Nanobody variants against a fungal NTF2-related export protein

A helix-borne proline, its ring available to nonpolar side chains, marks the site considered here on the NTF2-related export protein from Pucciniomycotina. All structures and binding effects described below come from computation, and none has been measured.

The target sequence is: MSNPTDVATQFVQFYYEKFDSDRSQLAPLYRDQSMLTFEANPYVGTTNIVKKLQELSFTKVSHQVHTLDAQPSNSSNPSIIVLVTGALLVDGEENPLKFSQAFHLVQENGTYFVLNDVFRLVLVSSFFFRSQAVRFSSSL

The starting nanobody (VHH) is: EVQLVESGGGLVQPGRSLTLSCAASGFTVSDYWNGWYRQAPGKQRELVAAILGRGTTTADSVKGRFTISRDNAKNSIYLQMNSLRPEDTALYYCAANQTGEPDFYWGQGTQVTVSS

Numbering is sequential along each chain, not an antibody scheme. At the start, binder Trp33, Asn97 and Phe104 gather around that proline, target Pro28. Each variant is made from the best design so far, the incumbent, and compared with it. Edits always name binder residues.

1. What does Asn97→Pro + Phe104→Met do in CDR3? The variant is expected to be a much weaker binder. Asn97 rests on target Pro28 and Phe104 on Gln25 and Pro28, whereas the variant cannot be placed reliably. Proline may distort the loop and methionine lacks a flat ring, but their effects cannot be separated.

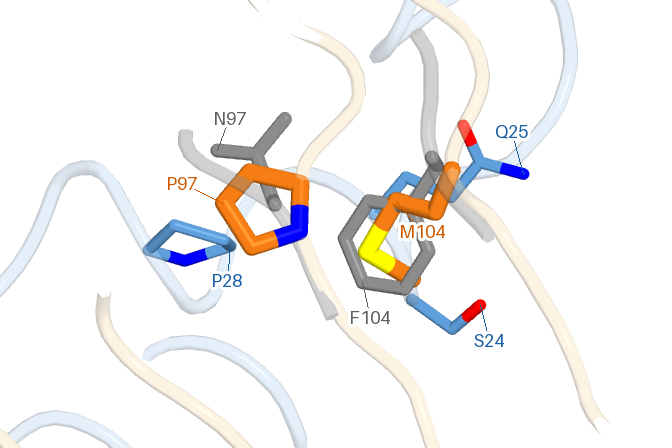
Asn97→Pro + Phe104→Met near target Ser24, Gln25 and Pro28, with old side chains gray, new ones orange and target residues blue. Only one of the repeated predictions is pictured each time, with dashes for its possible hydrogen bonds; some don't hold up in repeat predictions, and the text doesn't count them.

2. How does Gly53→Asp + Glu101→Ser fare? It is computed to be highly favorable and becomes the incumbent. Where Gly53 in CDR2 has no lasting contact, aspartate hydrogen-bonds to target Asn109, despite the like charge of nearby Glu108. CDR3 position 101 only grazes target Phe14 either way, and binder Arg45 loses its salt bridge to target Asp22. The new hydrogen bond plausibly helps, though neither edit is isolated.

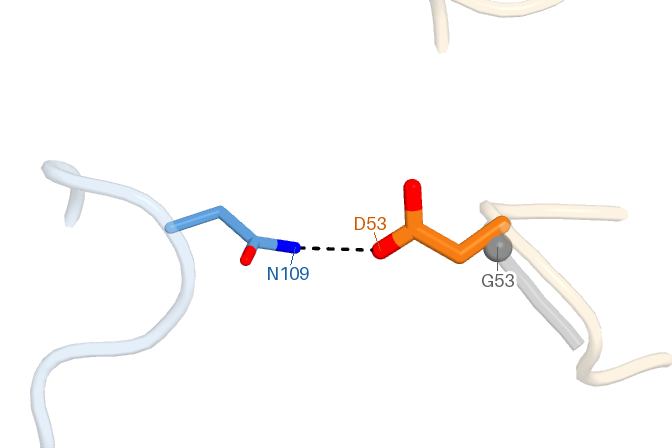
Gly53→Asp beside target Asn109.

3. What about Asp53→Gly + Thr57→Ser + Phe104→Ile? This is predicted to be very harmful, leaving no dependable binding mode. Glycine cannot supply the side-chain bond to target Asn109. The other edits alter Thr57, the CDR2 hydrogen-bond partner of target Asp32, and remove the ring over Gln25 and Pro28.

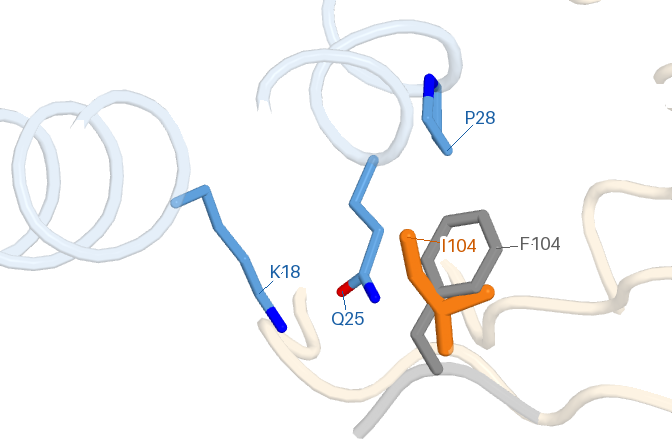
Phe104→Ile with target Lys18, Gln25 and Pro28.

4. What follows from Thr57→Ala + Ala59→Gly in CDR2? A far weaker binder is expected, and its placement is uncertain. The edits remove the hydroxyl suited to target Asp32 and the methyl that lies against target Thr47. Either loss could matter.

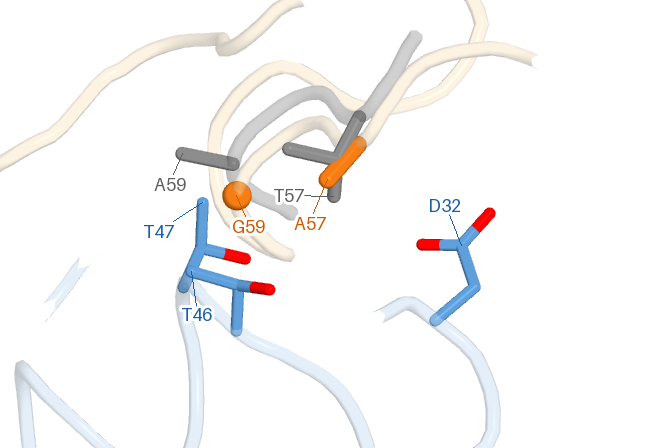
Thr57→Ala + Ala59→Gly near target Asp32, Thr46 and Thr47.

5. What is the effect of Thr99→Leu? The edit is predicted to be helpful and is carried forward. Both side chains lean from CDR3 onto target Thr111. With the partner unchanged, the gain may reflect leucine's larger nonpolar surface.

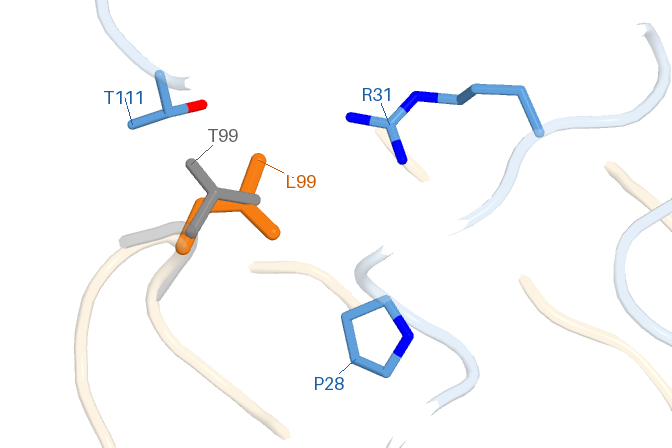
Thr99→Leu with target Pro28, Arg31 and Thr111.

6. How does Trp33→Phe compare in CDR1? It is computed to be strongly unfavorable. Phenylalanine still meets target Ala27 and Pro28, so the contacts alone do not explain the drop. Tryptophan's broader ring system probably covers this stretch of helix more fully.

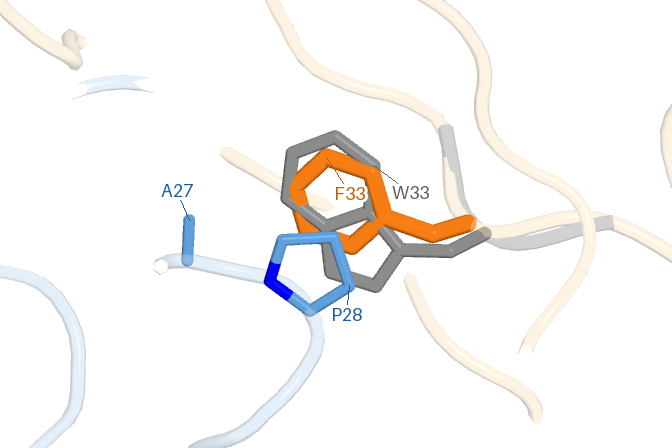
Trp33→Phe against target Ala27 and Pro28.

7. What comes of Trp33→Asn + Asp53→Phe + Thr57→Leu? The combination is predicted to do great harm, and no trustworthy complex emerges. A small polar group replaces the ring on target Ala27 and Pro28, while nonpolar side chains replace the hydrogen-bond partners of target Asn109 and Asp32.

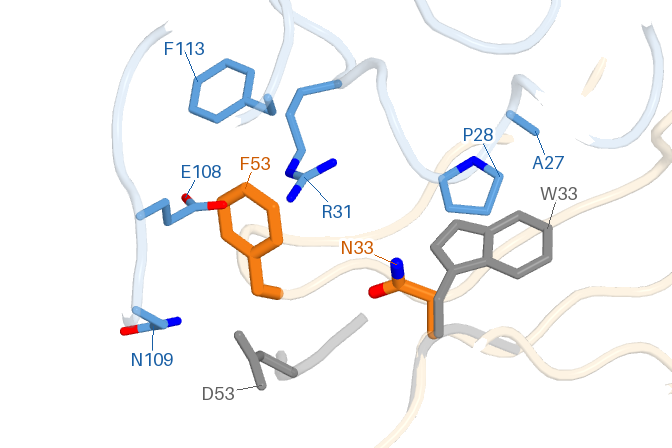
Trp33→Asn + Asp53→Phe near target Ala27, Pro28, Glu108 and Asn109.

8. And Trp33→Phe + Thr58→Met + Phe104→Ile? This variant is expected to bind much more weakly, with no settled orientation. Thr58 in CDR2 only brushes target Thr47, but the other edits shrink side chains that cover target Pro28. Trp33→Phe, already unfavorable alone, could be enough.

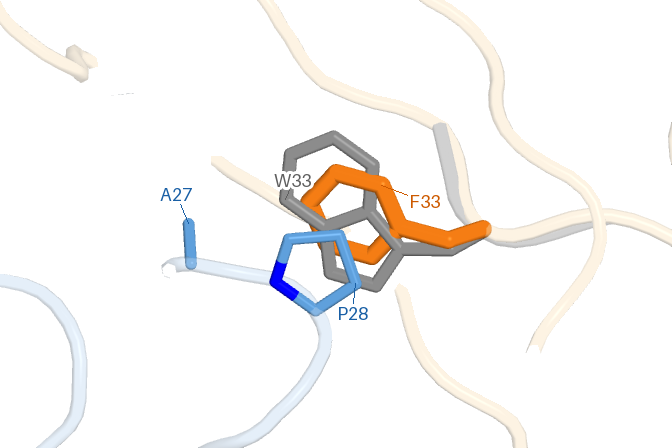
Trp33→Phe beside target Ala27 and Pro28.

9. What does Leu99→Gly + Ser101→Thr do in CDR3? The pair is computed to be very unfavorable. Glycine scarcely reaches target Thr111, where leucine sits snugly, and position 101 stays at the fringe of target Phe14. Lost packing or a looser loop is a plausible cause.

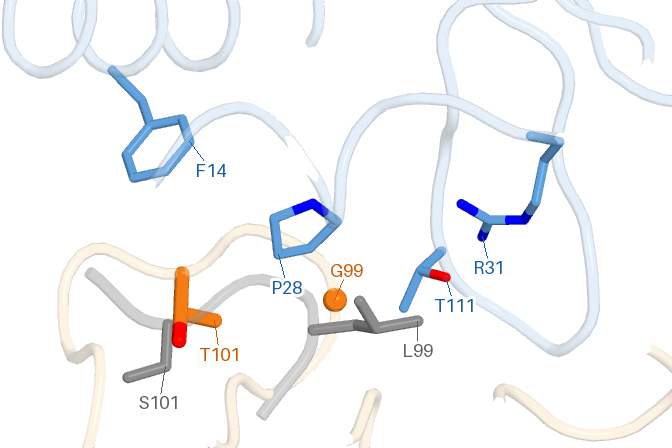
Leu99→Gly + Ser101→Thr with target Phe14, Pro28, Arg31 and Thr111.

10. How does Thr56→Tyr + Thr57→Asn + Leu99→Ile turn out? It is predicted to be severely harmful, despite new contacts. In CDR2, Tyr56 makes a backbone hydrogen bond to target Asp32, while Asn57 leaves Asp32 to bond with and lie against target Thr47. Ile99 touches target Pro28 as well as Thr111, and binder Arg45 regains its salt bridge. However, binder Asp53 loses target Asn109 and binder Ala59 loses Thr47, suggesting that the earlier CDR2 arrangement is worth more than these additions.

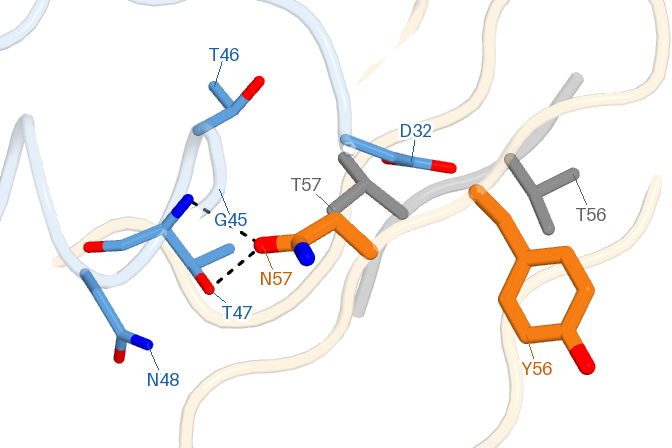
Thr56→Tyr + Thr57→Asn near target Asp32, Thr46, Thr47 and Asn48.

11. What happens with Gly55→Ser + Leu99→Thr + Gly100→Tyr? The result is expected to be a stronger binder and takes over as incumbent. Gly100 in CDR3 has no regular partner, but tyrosine nestles against target Phe11, Phe14 and Leu29 and hydrogen-bonds to the backbone of Tyr112. Thr99 only skims target Pro28 and Leu29, giving up leucine's hold on Thr111, and binder Pro102 comes off Phe14. Position 55 in CDR2 remains without steady contact. A hydroxyl-tipped ring suits a hydrophobic patch edged by backbone, so Tyr100 probably outweighs the losses, though it is not added alone.

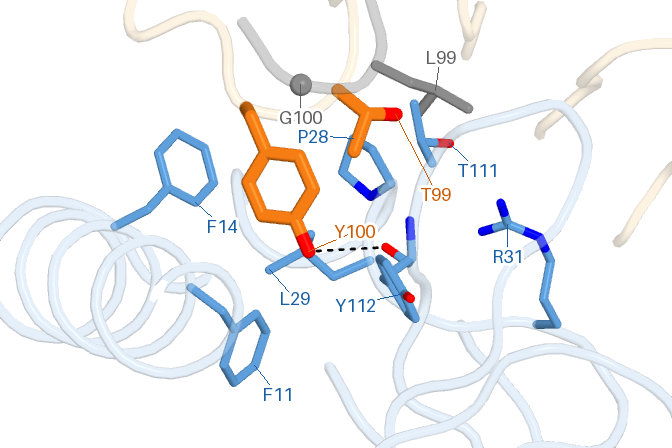
Leu99→Thr + Gly100→Tyr with target Phe11, Phe14, Leu29, Thr111 and Tyr112.

12. What does Asp53→Ser do by itself? The edit is computed to be highly unfavorable, and the binder's position becomes uncertain. Serine is shorter and uncharged, and may be unable to reproduce aspartate's hydrogen bond to target Asn109.

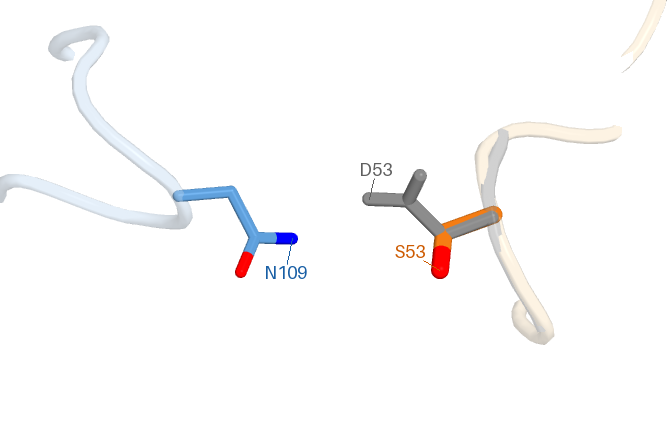
Asp53→Ser beside target Asn109.

13. What about Thr99→Phe + Tyr100→Leu + Phe104→Trp in CDR3? A much weaker binder is expected, docked differently. Phe99 now occupies target Gln10, Phe11, Phe14 and Leu29, Leu100 lies against Tyr112, and Trp104 meets Ser2 instead of Gln25 and Pro28. Filling the hydrophobic patch from position 99 apparently does not compensate for the rearrangement.

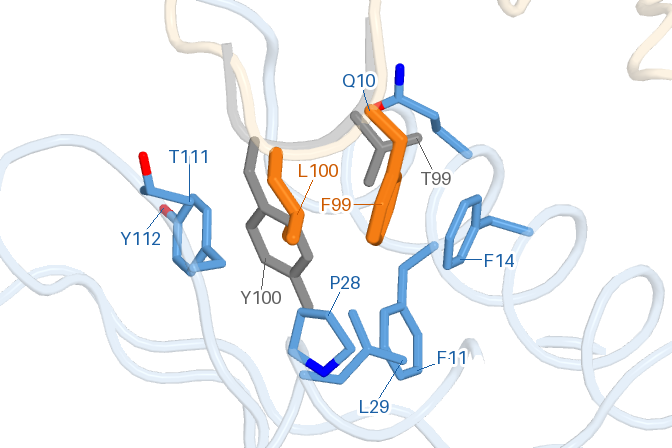
Thr99→Phe + Tyr100→Leu near target Gln10, Phe11, Phe14, Leu29 and Tyr112.

14. How does Tyr100→Leu fare alone? It is predicted to be very harmful, and the pose shifts. Leucine touches target Phe11, Leu29 and Tyr112, with backbone hydrogen bonds to Gln10 and Tyr112, but loses Phe14. Hydrophobicity seems insufficient here without tyrosine's reach, ring or hydroxyl.

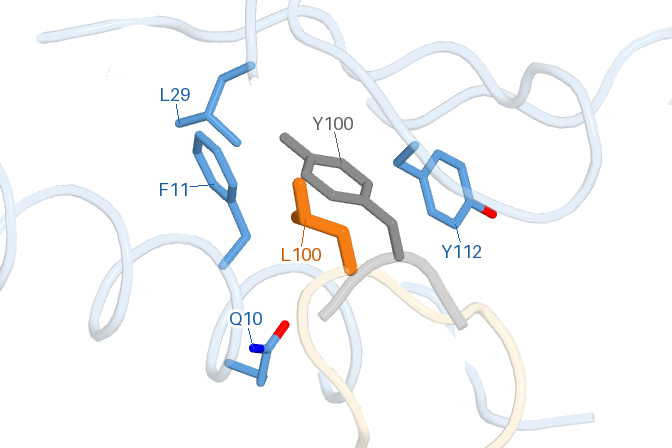
Tyr100→Leu with target Gln10, Phe11, Leu29 and Tyr112.

15. What results from Trp33→Ile + Ser101→His + Phe104→Thr? The set is computed to be strongly unfavorable, with no credible docking. Ser101 is marginal to target Phe14 and Lys18, so the loss of both rings around target Pro28 is the likelier explanation.

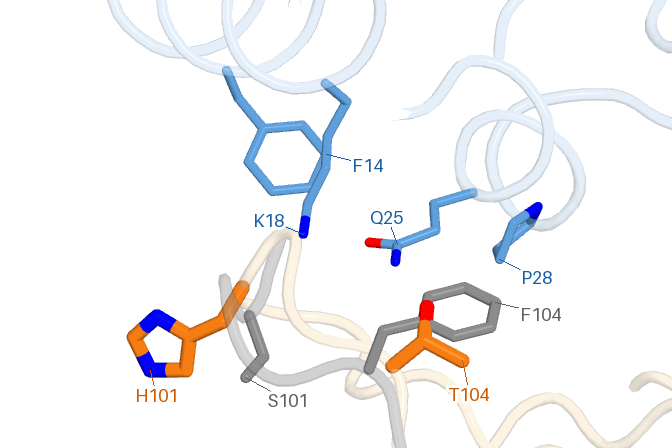
Ser101→His + Phe104→Thr near target Phe14, Lys18, Gln25 and Pro28.

16. What is the effect of Phe104→Pro? Binding is expected to be far weaker, and no clear pose forms. Proline removes the aromatic face on target Gln25 and Pro28 and constrains the backbone, either of which could be responsible.

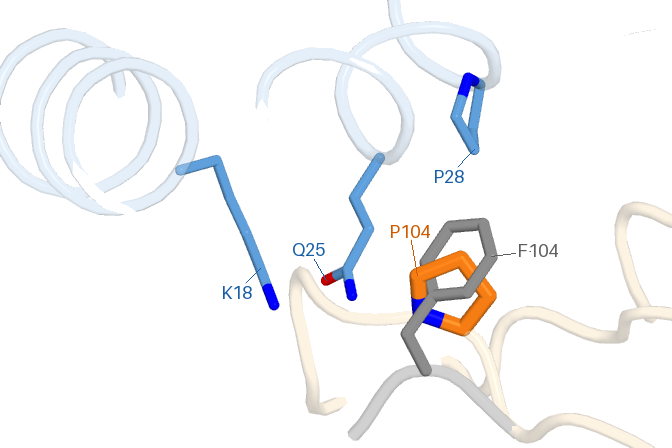
Phe104→Pro with target Lys18, Gln25 and Pro28.

17. How does Asn34→Met + Leu52→Ile + Tyr100→Leu compare? It is predicted to be highly harmful, leaving the complex unresolved. Asn34 in CDR1 has no stable target partner, and Leu52 in CDR2 merely grazes target Arg31. Losing Tyr100 could suffice, as variant 14 suggests.

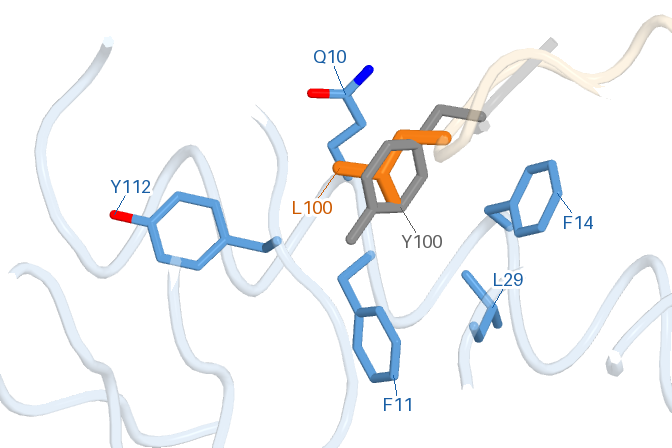
Tyr100→Leu near target Gln10, Phe11, Phe14, Leu29 and Tyr112.

18. What does Leu52→Ser + Thr57→Phe + Thr99→Ile do? It is computed to be very unfavorable and yields no reliable placement. Leu52 and Thr99 touch the target only lightly, so suspicion falls on Phe57, which is bulky and lacks a hydroxyl for target Asp32.

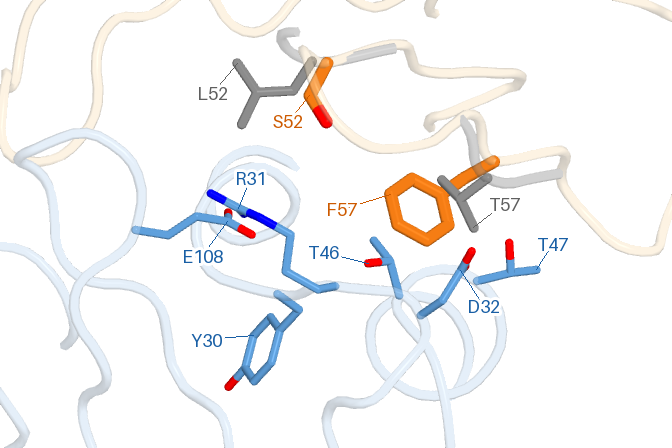
Leu52→Ser + Thr57→Phe with target Arg31, Asp32, Thr47 and Glu108.

The best design overall is variant 11, expected to be a much stronger binder than the start, from which it differs by Gly53→Asp + Gly55→Ser + Gly100→Tyr + Glu101→Ser. Its interface is predicted with confidence.

Its sequence is: EVQLVESGGGLVQPGRSLTLSCAASGFTVSDYWNGWYRQAPGKQRELVAAILDRSTTTADSVKGRFTISRDNAKNSIYLQMNSLRPEDTALYYCAANQTYSPDFYWGQGTQVTVSS

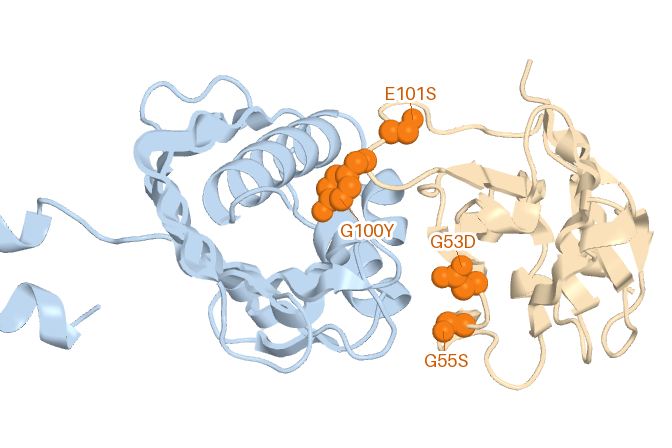
The whole final complex, with the target pale blue, the binder pale orange and side chains that differ from the start as orange spheres.

Against this target, the predictions favor aromatic side chains at the center: binder Trp33 over target Ala27 and Pro28, Phe104 over Gln25 and Pro28, and Tyr100 among Phe11, Phe14 and Leu29, bonded to the Tyr112 backbone. In CDR2 they favor short polar partners, Asp53 for target Asn109 and Thr57 for target Asp32, although Thr57 is never changed alone. The binder's framework adds contacts that no variant edits: Tyr37 with target Ser24, Gln44 and Arg45 with Gln54, Leu47 with Thr47, and Asp60 with Asn48. The predictions argue against shrinking the central rings, replacing those CDR2 hydrogen-bond partners, or gaining new contacts at the cost of the established pose.